# Shaping a minibinder for acyl-coenzyme A thioesterase 13

This site on acyl-coenzyme A thioesterase 13, from the legume family Fabaceae, poses a mixed chemical problem. A strand edge lies beside helices and loops, with oily and polar groups close together, and a binder must cover the former without depriving the latter of hydrogen bonds.

Target sequence: MEDPSLQRVQRRITKLSDGEVEHEIEAVTAKGIRLLQARNGFLLCSYIVHDTVLDENGNWQPGAIATMIDIIGSLAVHSVTPKFNVSVDFTMSFYSTAKVQEEVEIEAKVVGQKGKLTSVIVDIRKKNNGEIIAMGKQWMSSTNVNSSRNQASKL

Starting minibinder, 65 residues: MELLIITITRDKEKNIIPVSIKSYEDEELKKEIREYIFYIVQKKFLPKDDYKIEVLKDGNLLIKK

Folding the sequences together gives this model.
């Protein structure tokens, strides 16, 4: 609304929520996501665990959790570095999970920037009791030259 | 205690991306997450390139061009 990069993040989250994104894994992972707060370098989202992202035991599938960490973390990075960014290092830890219809919160916070590098931490917790589900941290590097295909299409 | 740890690190010297998947309780879980890890690596680490993915004996992955 006030910041073009935040407006782009908001529009992207709307597309993710509606399943109107190109990659099937993104669509499956993020359908129904809701943006609660957005500031440069900070995103807070909520998500009600969907029955399409469960493992064989009825738990929110860790692959979908990992993808959610990546999606929301990357958007937080984009809000402060609206350039094409690639990952350098990505570490994720999983402590518990959630059942279908449980509501979780996904919080992404940029915690460092140096030159072309940006660091983001993502936390996921159950909304009702704050139980930690997963945490991820990632260093991303902005590029002077994006994928030529992506950059050419935007110019 | 973490039940699952995933680490994806770019090794520029060897031009590879080692992926460590440590799971203490559920080996079937490692298979289920592979598709998502492939997606993350393709999109975030190697967005332009074809690459080969090798599943190692311990269930870890090695990605290389």
């Amino acid at each position: 609304m006030e910041d073009p990069s935040l407006q782009r993040v908001q529009r992207r989250i709307t597309k993710l929520s509606d399943g109107e994104v190109e990659h099937e894994i993104e669509a499956v992972t993020a359908k129904g996501i809701r943006l609660l707060q957005a500031r440069n370098g900070f995103l807070l989202c909520s998500y009600i665990v969907h029955d399409t992202v469960l493992d064989e035991n009825g738990n929110w599938q860790p692959g979908a959790i990992a993808t959610m960490i990546d999606i929301i973390g990357s958007l937080a990075v984009h809000s402060v570095t609206p350039k094409f960014n690639v990952s350098v290092d990505f570490t994720m830890s999983f402590y518990s999970t959630a059942k279908v219809q449980e509501e979780v919160e996904i919080e992404a916070k940029v915690v460092g920037q140096k030159g072309k590098l940006t660091s983001v931490i993502v936390d996921i917790r159950k909304k009702n009791n704050g139980e930690i589900i997963a945490m991820g941290k990632q260093w991303m590097s902005s590029t002077n030259v994006n994928s030529s295909r992506n950059q050419a299409s935007k110019l | 205690m973490e039940l699952l740890i995933i680490t994806i690190t770019r090794d520029k010297e060897k031009n590879i991306i080692p992926v460590s998947i440590k799971s203490y309780e559920d080996e079937e879980l490692k298979k289920e997450i592979r598709e998502y890890i492939f997606y993350i690596v393709q999109k975030k680490f190697l967005p332009k390139d074809d690459y080969k993915i090798e599943v190692l004996k311990d269930g870890n992955l090695l990605i290389k061009k």

All structures and outcomes here are computed predictions of the interface, not measurements. Each design is made from the current lead, initially the starting binder, and compared with it.

## The binder's helix and first strand

How does predicted binding shift, if at all, on changing binder tyrosine 39 to serine? It shifts downward. In the binder's helix, Tyr39 rests against target His23, Ile25, Glu26 and Thr67 and hydrogen-bonds to Glu26. Serine only grazes Ile25, so in this setting the lost coverage apparently goes uncompensated.

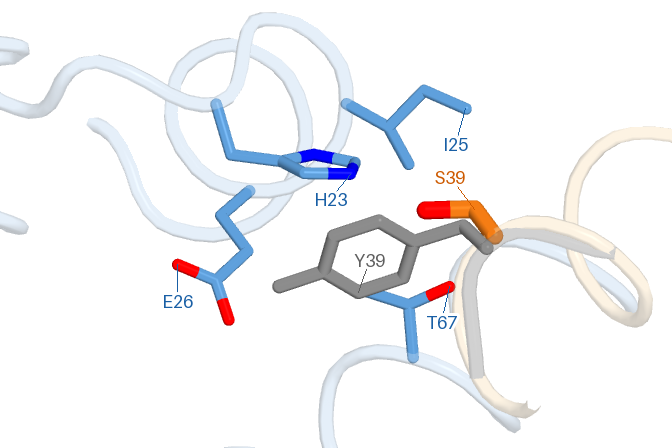
Tyrosine 39 to serine near target His23, Ile25, Glu26 and Thr67, with the old side chain gray, the new one orange and target residues blue. Here and below, any dashes link polar atoms that lie close in one sampled model; the text counts only contacts that most of the models share.

Is predicted binding diminished by changing binder leucine 4 to arginine? Yes, greatly. Leu4, in the first strand, touches target Pro62 and Phe94 and pairs its backbone with Phe94. The variant cannot be placed reliably, plausibly because a charge suits this oily patch poorly.

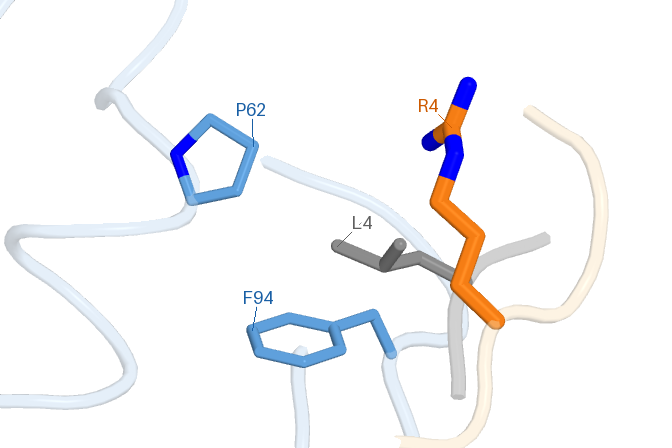
Leucine 4 to arginine, with target Pro62 and Phe94.

With binder isoleucine 6 changed to leucine and glutamate 28 to aspartate, is the design expected to bind less well? Yes, far less well, and its position becomes uncertain. Ile6 pairs with target Met92 and nestles against Met92 and Phe94, whereas loop residue Glu28 has no steady contact. Losing isoleucine's strand-favoring shape may matter, but neither edit is isolated.

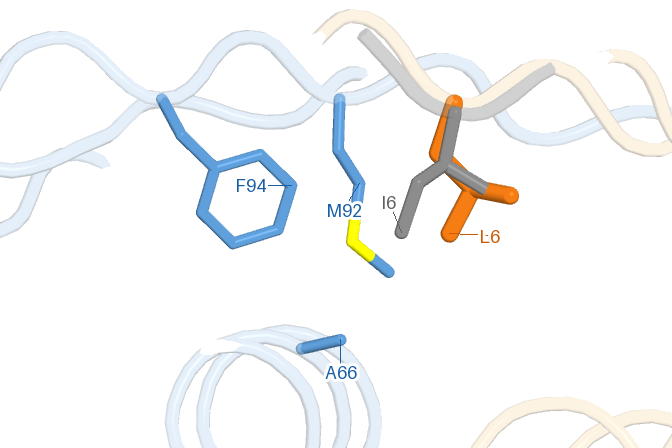
Isoleucine 6 to leucine, with target Ala66, Met92 and Phe94.

Compare the current lead with a design changing binder glutamate 2 to phenylalanine: which is predicted to bind more tightly? The current lead is. Both side chains at this loop position lie against target Tyr95, so the ring finds no new partner.

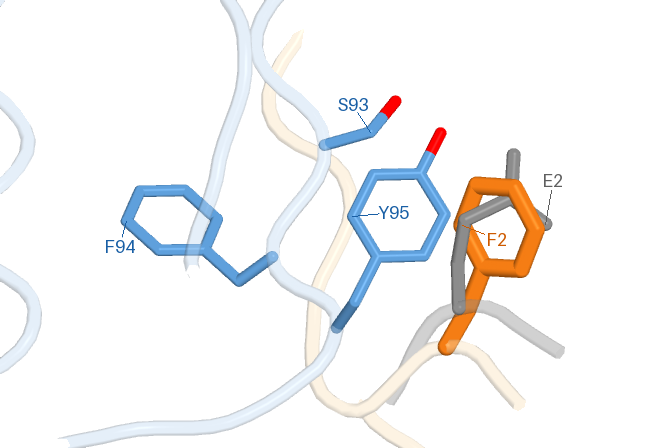
Glutamate 2 to phenylalanine, with target Ser93, Phe94 and Tyr95.

Does changing binder leucine 3 to glutamate and leucine 4 to isoleucine give a better predicted binder? No, a worse one. Glu3 still touches target Tyr95 but lacks the backbone bond to Phe94. Ile4 keeps its hold on Phe94 but misses Pro62. Either loss could loosen this end of the strand.

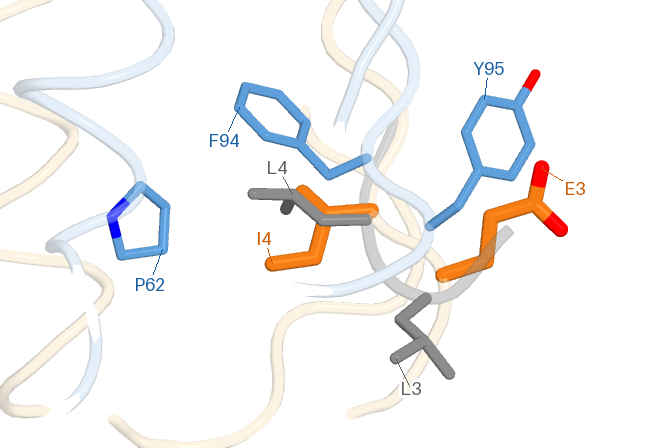
Leucine 3 to glutamate and leucine 4 to isoleucine, with target Pro62, Phe94 and Tyr95.

## Along the helix and around the strand's start

Which way does predicted binding move on changing binder glutamate 35 to lysine and phenylalanine 45 to tyrosine? Downward. Both lie in the helix, and position 35 touches target Ile25 either way. Phe45 covers target Ser87, Val88 and Phe90, while tyrosine retains only Ser87. Its hydroxyl may fit poorly, though the charge reversal could also contribute.

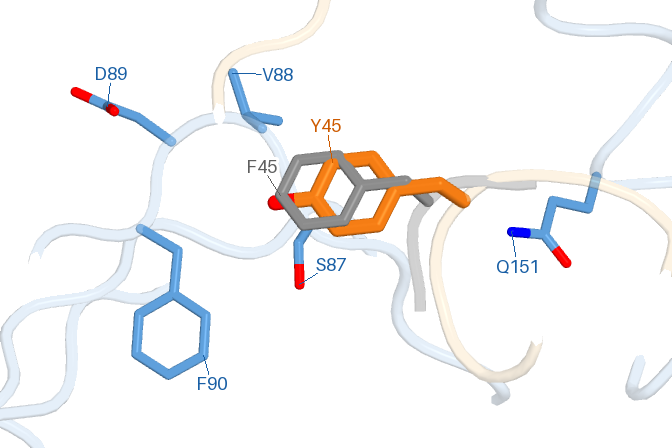
Phenylalanine 45 to tyrosine, with target Ser87, Val88, Asp89, Phe90 and Gln151.

Does changing binder glutamate 2 to valine diminish modelled binding? Yes, it does. Valine keeps the contact with target Tyr95, while binder Tyr36 loses target Ala64. Like phenylalanine, this oily replacement brings no benefit, although the contacts do not clearly explain the decline.

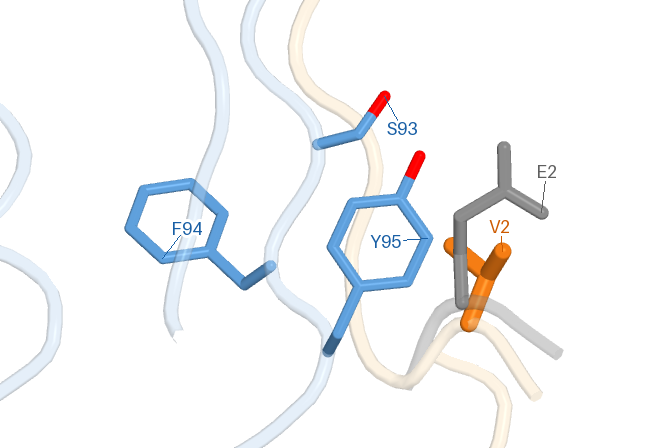
Glutamate 2 to valine, with target Ser93, Phe94 and Tyr95.

Is a design changing binder glutamate 32 to glutamine and lysine 44 to tyrosine predicted to bind less well? Yes, much less well, with no dependable placement. In the helix, Glu32 sits near the like charge of target Glu56, which glutamine might relieve. Lys44, however, forms a salt bridge with target Asp70 and hydrogen-bonds to Ser74. Removing its positive charge is a likely but unisolated cause.

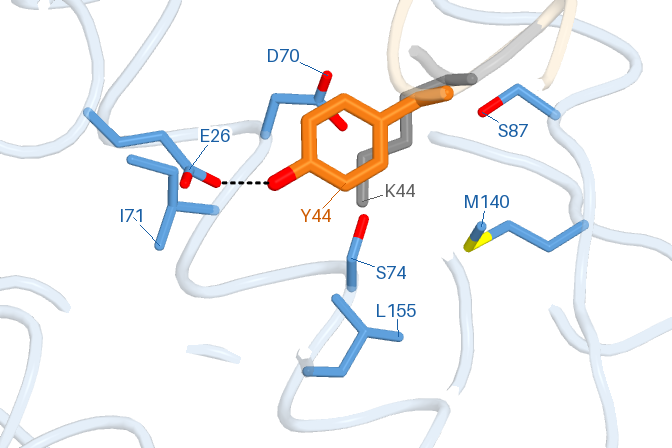
Lysine 44 to tyrosine, with target Glu26, Asp70, Ile71, Ser74, Ser87, Met140 and Leu155.

## Around target Gln61 and the neighboring helices

Which has the tighter predicted binding, the current lead or a design changing binder isoleucine 5 to glutamate and isoleucine 33 to aspartate? The edited design, which becomes the current lead with both edits. Ile5 only brushes the target strand, whereas Glu5 hydrogen-bonds to target Ser93.

In the binder's helix, Asp33 keeps isoleucine's contacts with target Pro62 and Gly63 and adds hydrogen bonds to Gln61 and the Gly63 backbone. Carboxylates suit such sites because they accept hydrogen bonds, including from backbone amides at the start of a helix. Binder Lys30 also gains a salt bridge with target Glu56. The credit cannot be divided between the edits.

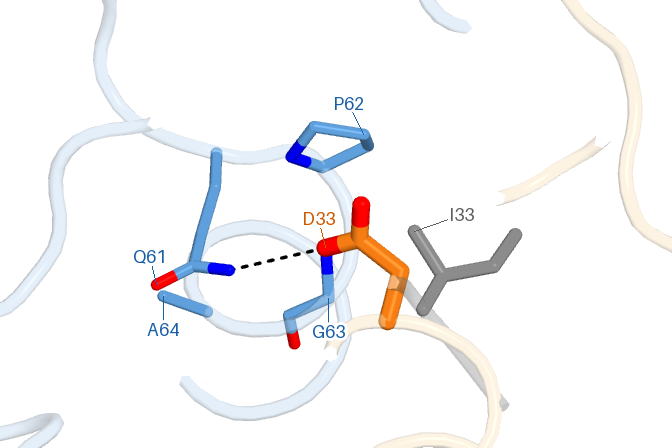
Isoleucine 33 to aspartate, with target Gln61, Pro62, Gly63 and Ala64.

Is the design changing binder leucine 4 to alanine and aspartate 33 to asparagine predicted to be better? No, worse. Ala4 keeps target Phe94 but falls short of Pro62, and Asn33 keeps the bond to Gly63 but loses Gln61. Binder Glu5 also releases target Ser93. Both the smaller side chain and the neutral amide may cost something.

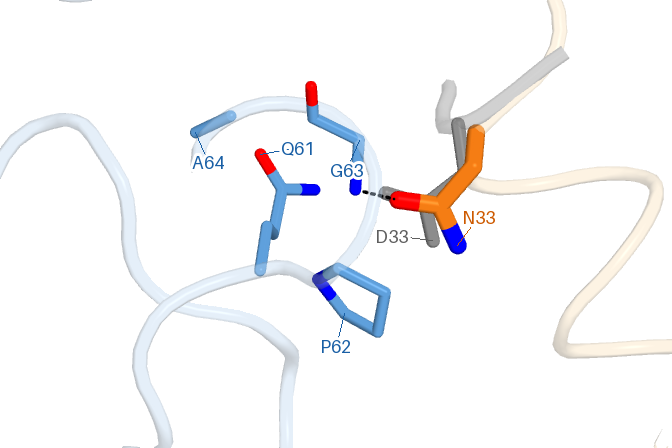
Aspartate 33 to asparagine, with target Gln61, Pro62, Gly63 and Ala64.

Does predicted binding shift on changing binder tyrosine 39 to arginine? Not appreciably, and the current lead stays. Arginine touches target Ile25 but gives up His23 and Glu26, forming no salt bridge despite its charge. The ring therefore seems dispensable in this background.

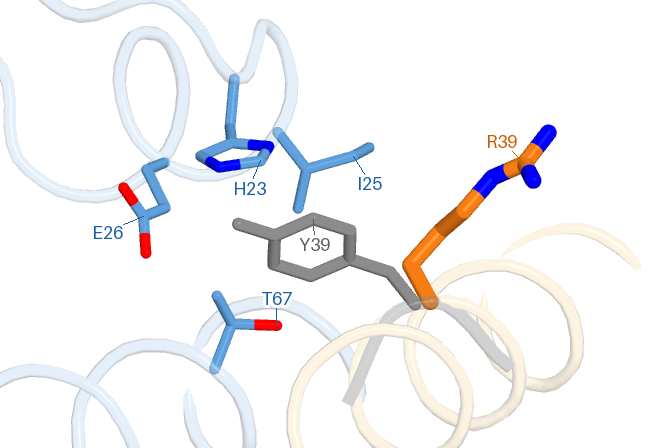
Tyrosine 39 to arginine, with target His23, Ile25, Glu26 and Thr67.

Is computed binding diminished by changing binder glutamate 32 to valine and isoleucine 40 to valine? Yes, sharply. Position 32 only skims the target either way. Ile40, in the helix, lies against target Ala66, Thr67, Asp70 and Phe90, and the shorter valine misses Ala66. A packing gap may contribute, as may placing valines, which are poor helix formers, at both positions.

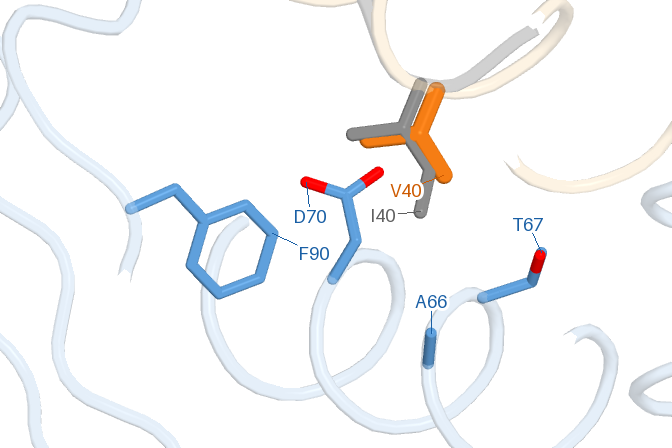
Isoleucine 40 to valine, with target Ala66, Thr67, Asp70 and Phe90.

## The flanking loops and the helix face

Should changing binder leucine 3 to valine and lysine 48 to isoleucine make the modelled binding weaker? Yes, it comes out weaker. Val3 gives up target Tyr95 and only grazes Phe94, while Ile48 loses a faint contact with target Gln151. Binder Glu2 and Glu5 also lose contacts, suggesting a less settled strand.

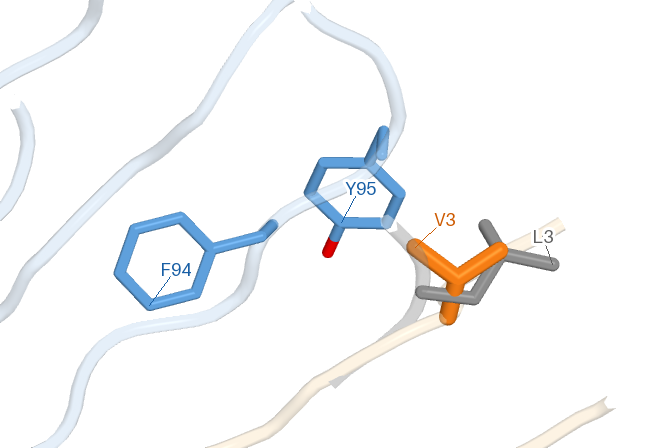
Leucine 3 to valine, with target Phe94 and Tyr95.

Between the current lead and a design changing binder lysine 44 to valine and phenylalanine 45 to tyrosine, which is expected to bind more tightly? The current lead, by far; the variant has no trustworthy bound arrangement. Valine cannot reproduce lysine's salt bridge to target Asp70, and tyrosine may again disturb the fit against Val88 and Phe90.

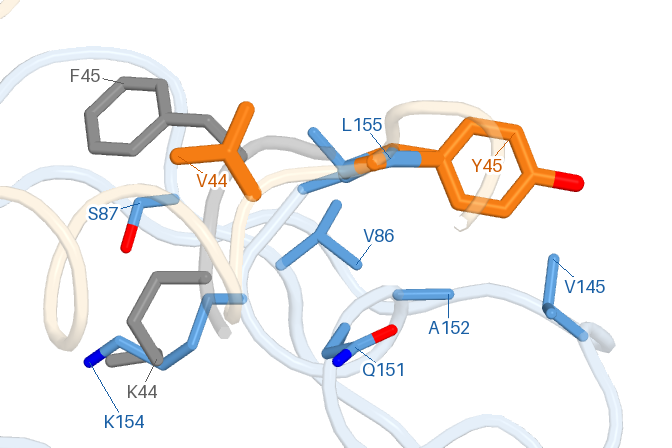
Lysine 44 to valine and phenylalanine 45 to tyrosine, with target Val86, Ser87, Val145, Gln151, Ala152, Lys154 and Leu155.

Is binding predicted to improve on changing binder aspartate 33 to threonine and tyrosine 36 to tryptophan? No, it worsens. Thr33 keeps target Gln61 and Pro62 but loses Gly63. Trp36, nearby in the helix, retains target Ile25, Gly63 and Ala64 and hydrogen-bonds to Gln61. The lost bond to the Gly63 backbone may outweigh that gain, though neither edit is tested alone.

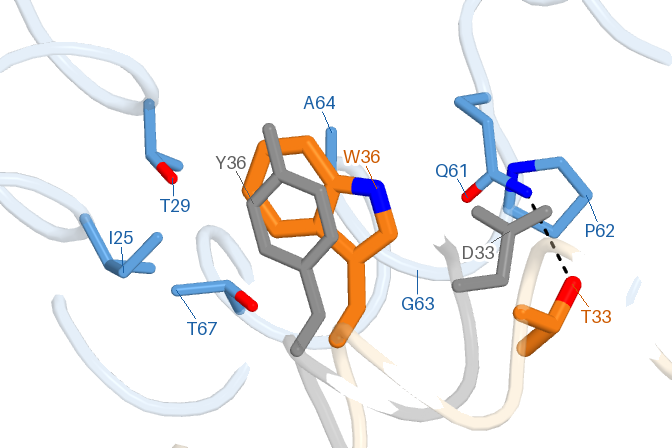
Aspartate 33 to threonine and tyrosine 36 to tryptophan, with target Ile25, Thr29, Gln61, Pro62, Gly63, Ala64 and Thr67.

How does predicted binding respond to changing binder isoleucine 6 to proline and proline 47 to phenylalanine? It falls steeply, and the binder's placement is doubtful. Proline lacks the backbone hydrogen used in strand pairing, so it probably disrupts the link to target Met92. Replacing loop residue Pro47, which touches target Phe84, may add to the damage.

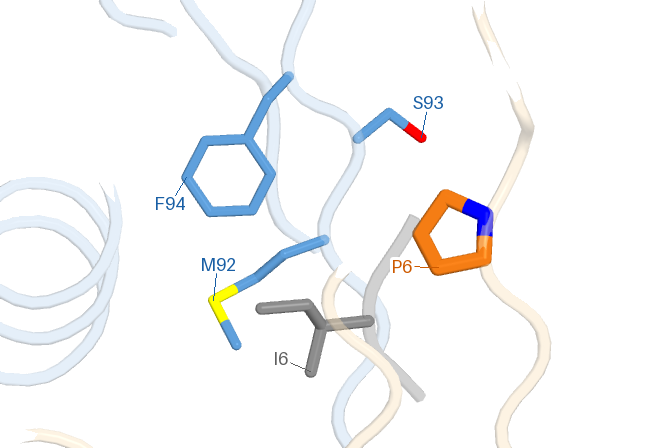
Isoleucine 6 to proline, with target Met92, Ser93 and Phe94 and the variant laid onto the earlier design's pose.

## Facing target His23, Glu26 and Asp70

Is predicted binding diminished by changing binder tyrosine 39 to serine in the current lead? No, it is enhanced, and the edit is carried forward. Serine trades the ring's contacts for a hydrogen bond to target His23. Elsewhere, binder Glu2 gains a backbone bond to target Tyr95, and binder Leu29 regains target Pro62. The same edit hurts the starting binder, so Glu5 and Asp33 may seat the helix in a way that lets a small polar side chain work.

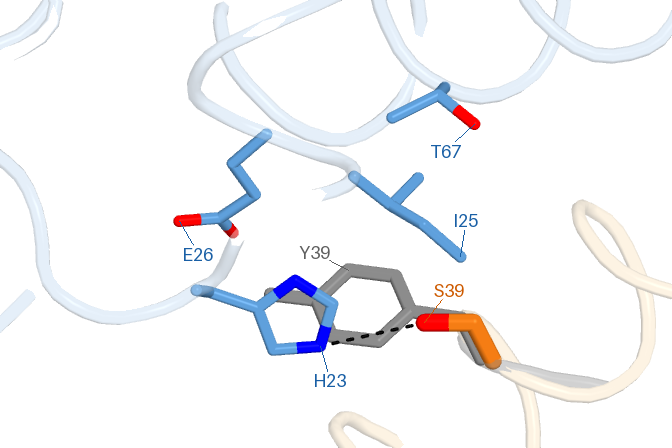
Tyrosine 39 to serine, with target His23, Ile25, Glu26 and Thr67.

Does changing binder lysine 44 to leucine leave a weaker predicted binder? Yes, far weaker. Leucine merely touches target Ser87, losing the salt bridge to Asp70, the hydrogen bond to Ser74 and the backbone bond to Ser87. This lone edit suggests that oily bulk cannot replace a charged hydrogen-bond donor here.

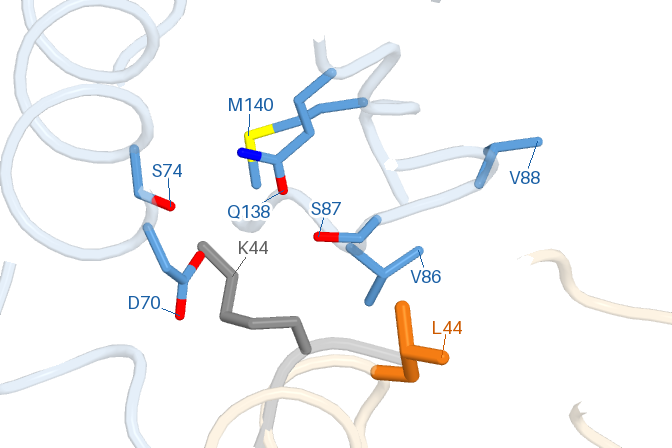
Lysine 44 to leucine, with target Asp70, Ser74, Val86, Ser87, Val88, Gln138 and Met140.

Compare the current lead with a design changing binder lysine 44 to arginine and valine 55 to glutamate: which is predicted to bind more tightly? The edited design, and both edits are kept. Arg44 preserves lysine's interactions and adds a salt bridge to target Glu26, which its broad charged tip can reach alongside Asp70. Position 55, in the third strand, has no steady contact before or after. Arginine is the likelier contributor, though it is not isolated.

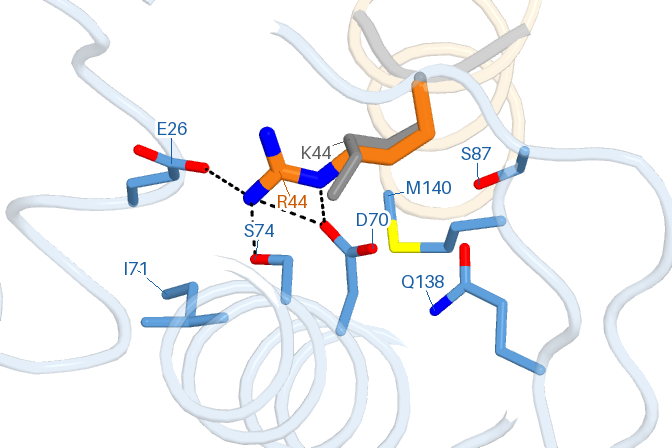
Lysine 44 to arginine, with target Glu26, Asp70, Ile71, Ser74, Ser87, Gln138 and Met140.

## What the target wants

That last design is the best overall, carrying Glu5, Asp33, Ser39, Arg44 and Glu55. It is predicted to bind far better than the start, with a confidently modelled interface.

Final sequence: MELLEITITRDKEKNIIPVSIKSYEDEELKKEDREYIFSIVQKRFLPKDDYKIEELKDGNLLIKK

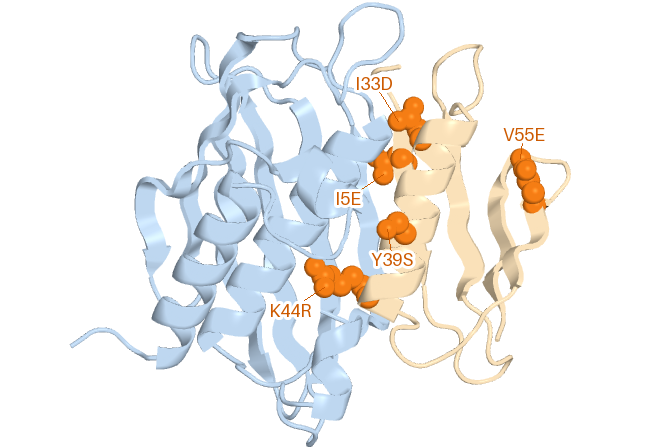
The whole final complex, with the target pale blue, the binder pale orange and side chains that differ from the start as orange spheres.

The predictions favor a binder strand whose Leu4, Ile6, Ile8 and Arg10 pair through their backbones with target Phe94, Met92, Phe90 and Val88. They also favor keeping binder Leu3, Leu4, Ile6, Tyr36, Ile40 and Phe45 for close packing, although most are tested only in paired edits.

Around this core, the favored polar groups have specific partners: binder Glu5 with target Ser93, Asp33 with target Gln61 and Gly63, and, alongside those edits, Ser39 with target His23. Binder position 44 appears to need a long, positive side chain for target Asp70, with arginine also reaching Glu26.

The predictions argue against oily replacements at binder position 2, arginine at 4 and uncharged residues at 44. Less directly, they discourage proline in the paired strand, a shorter side chain at 40 and tyrosine at 45.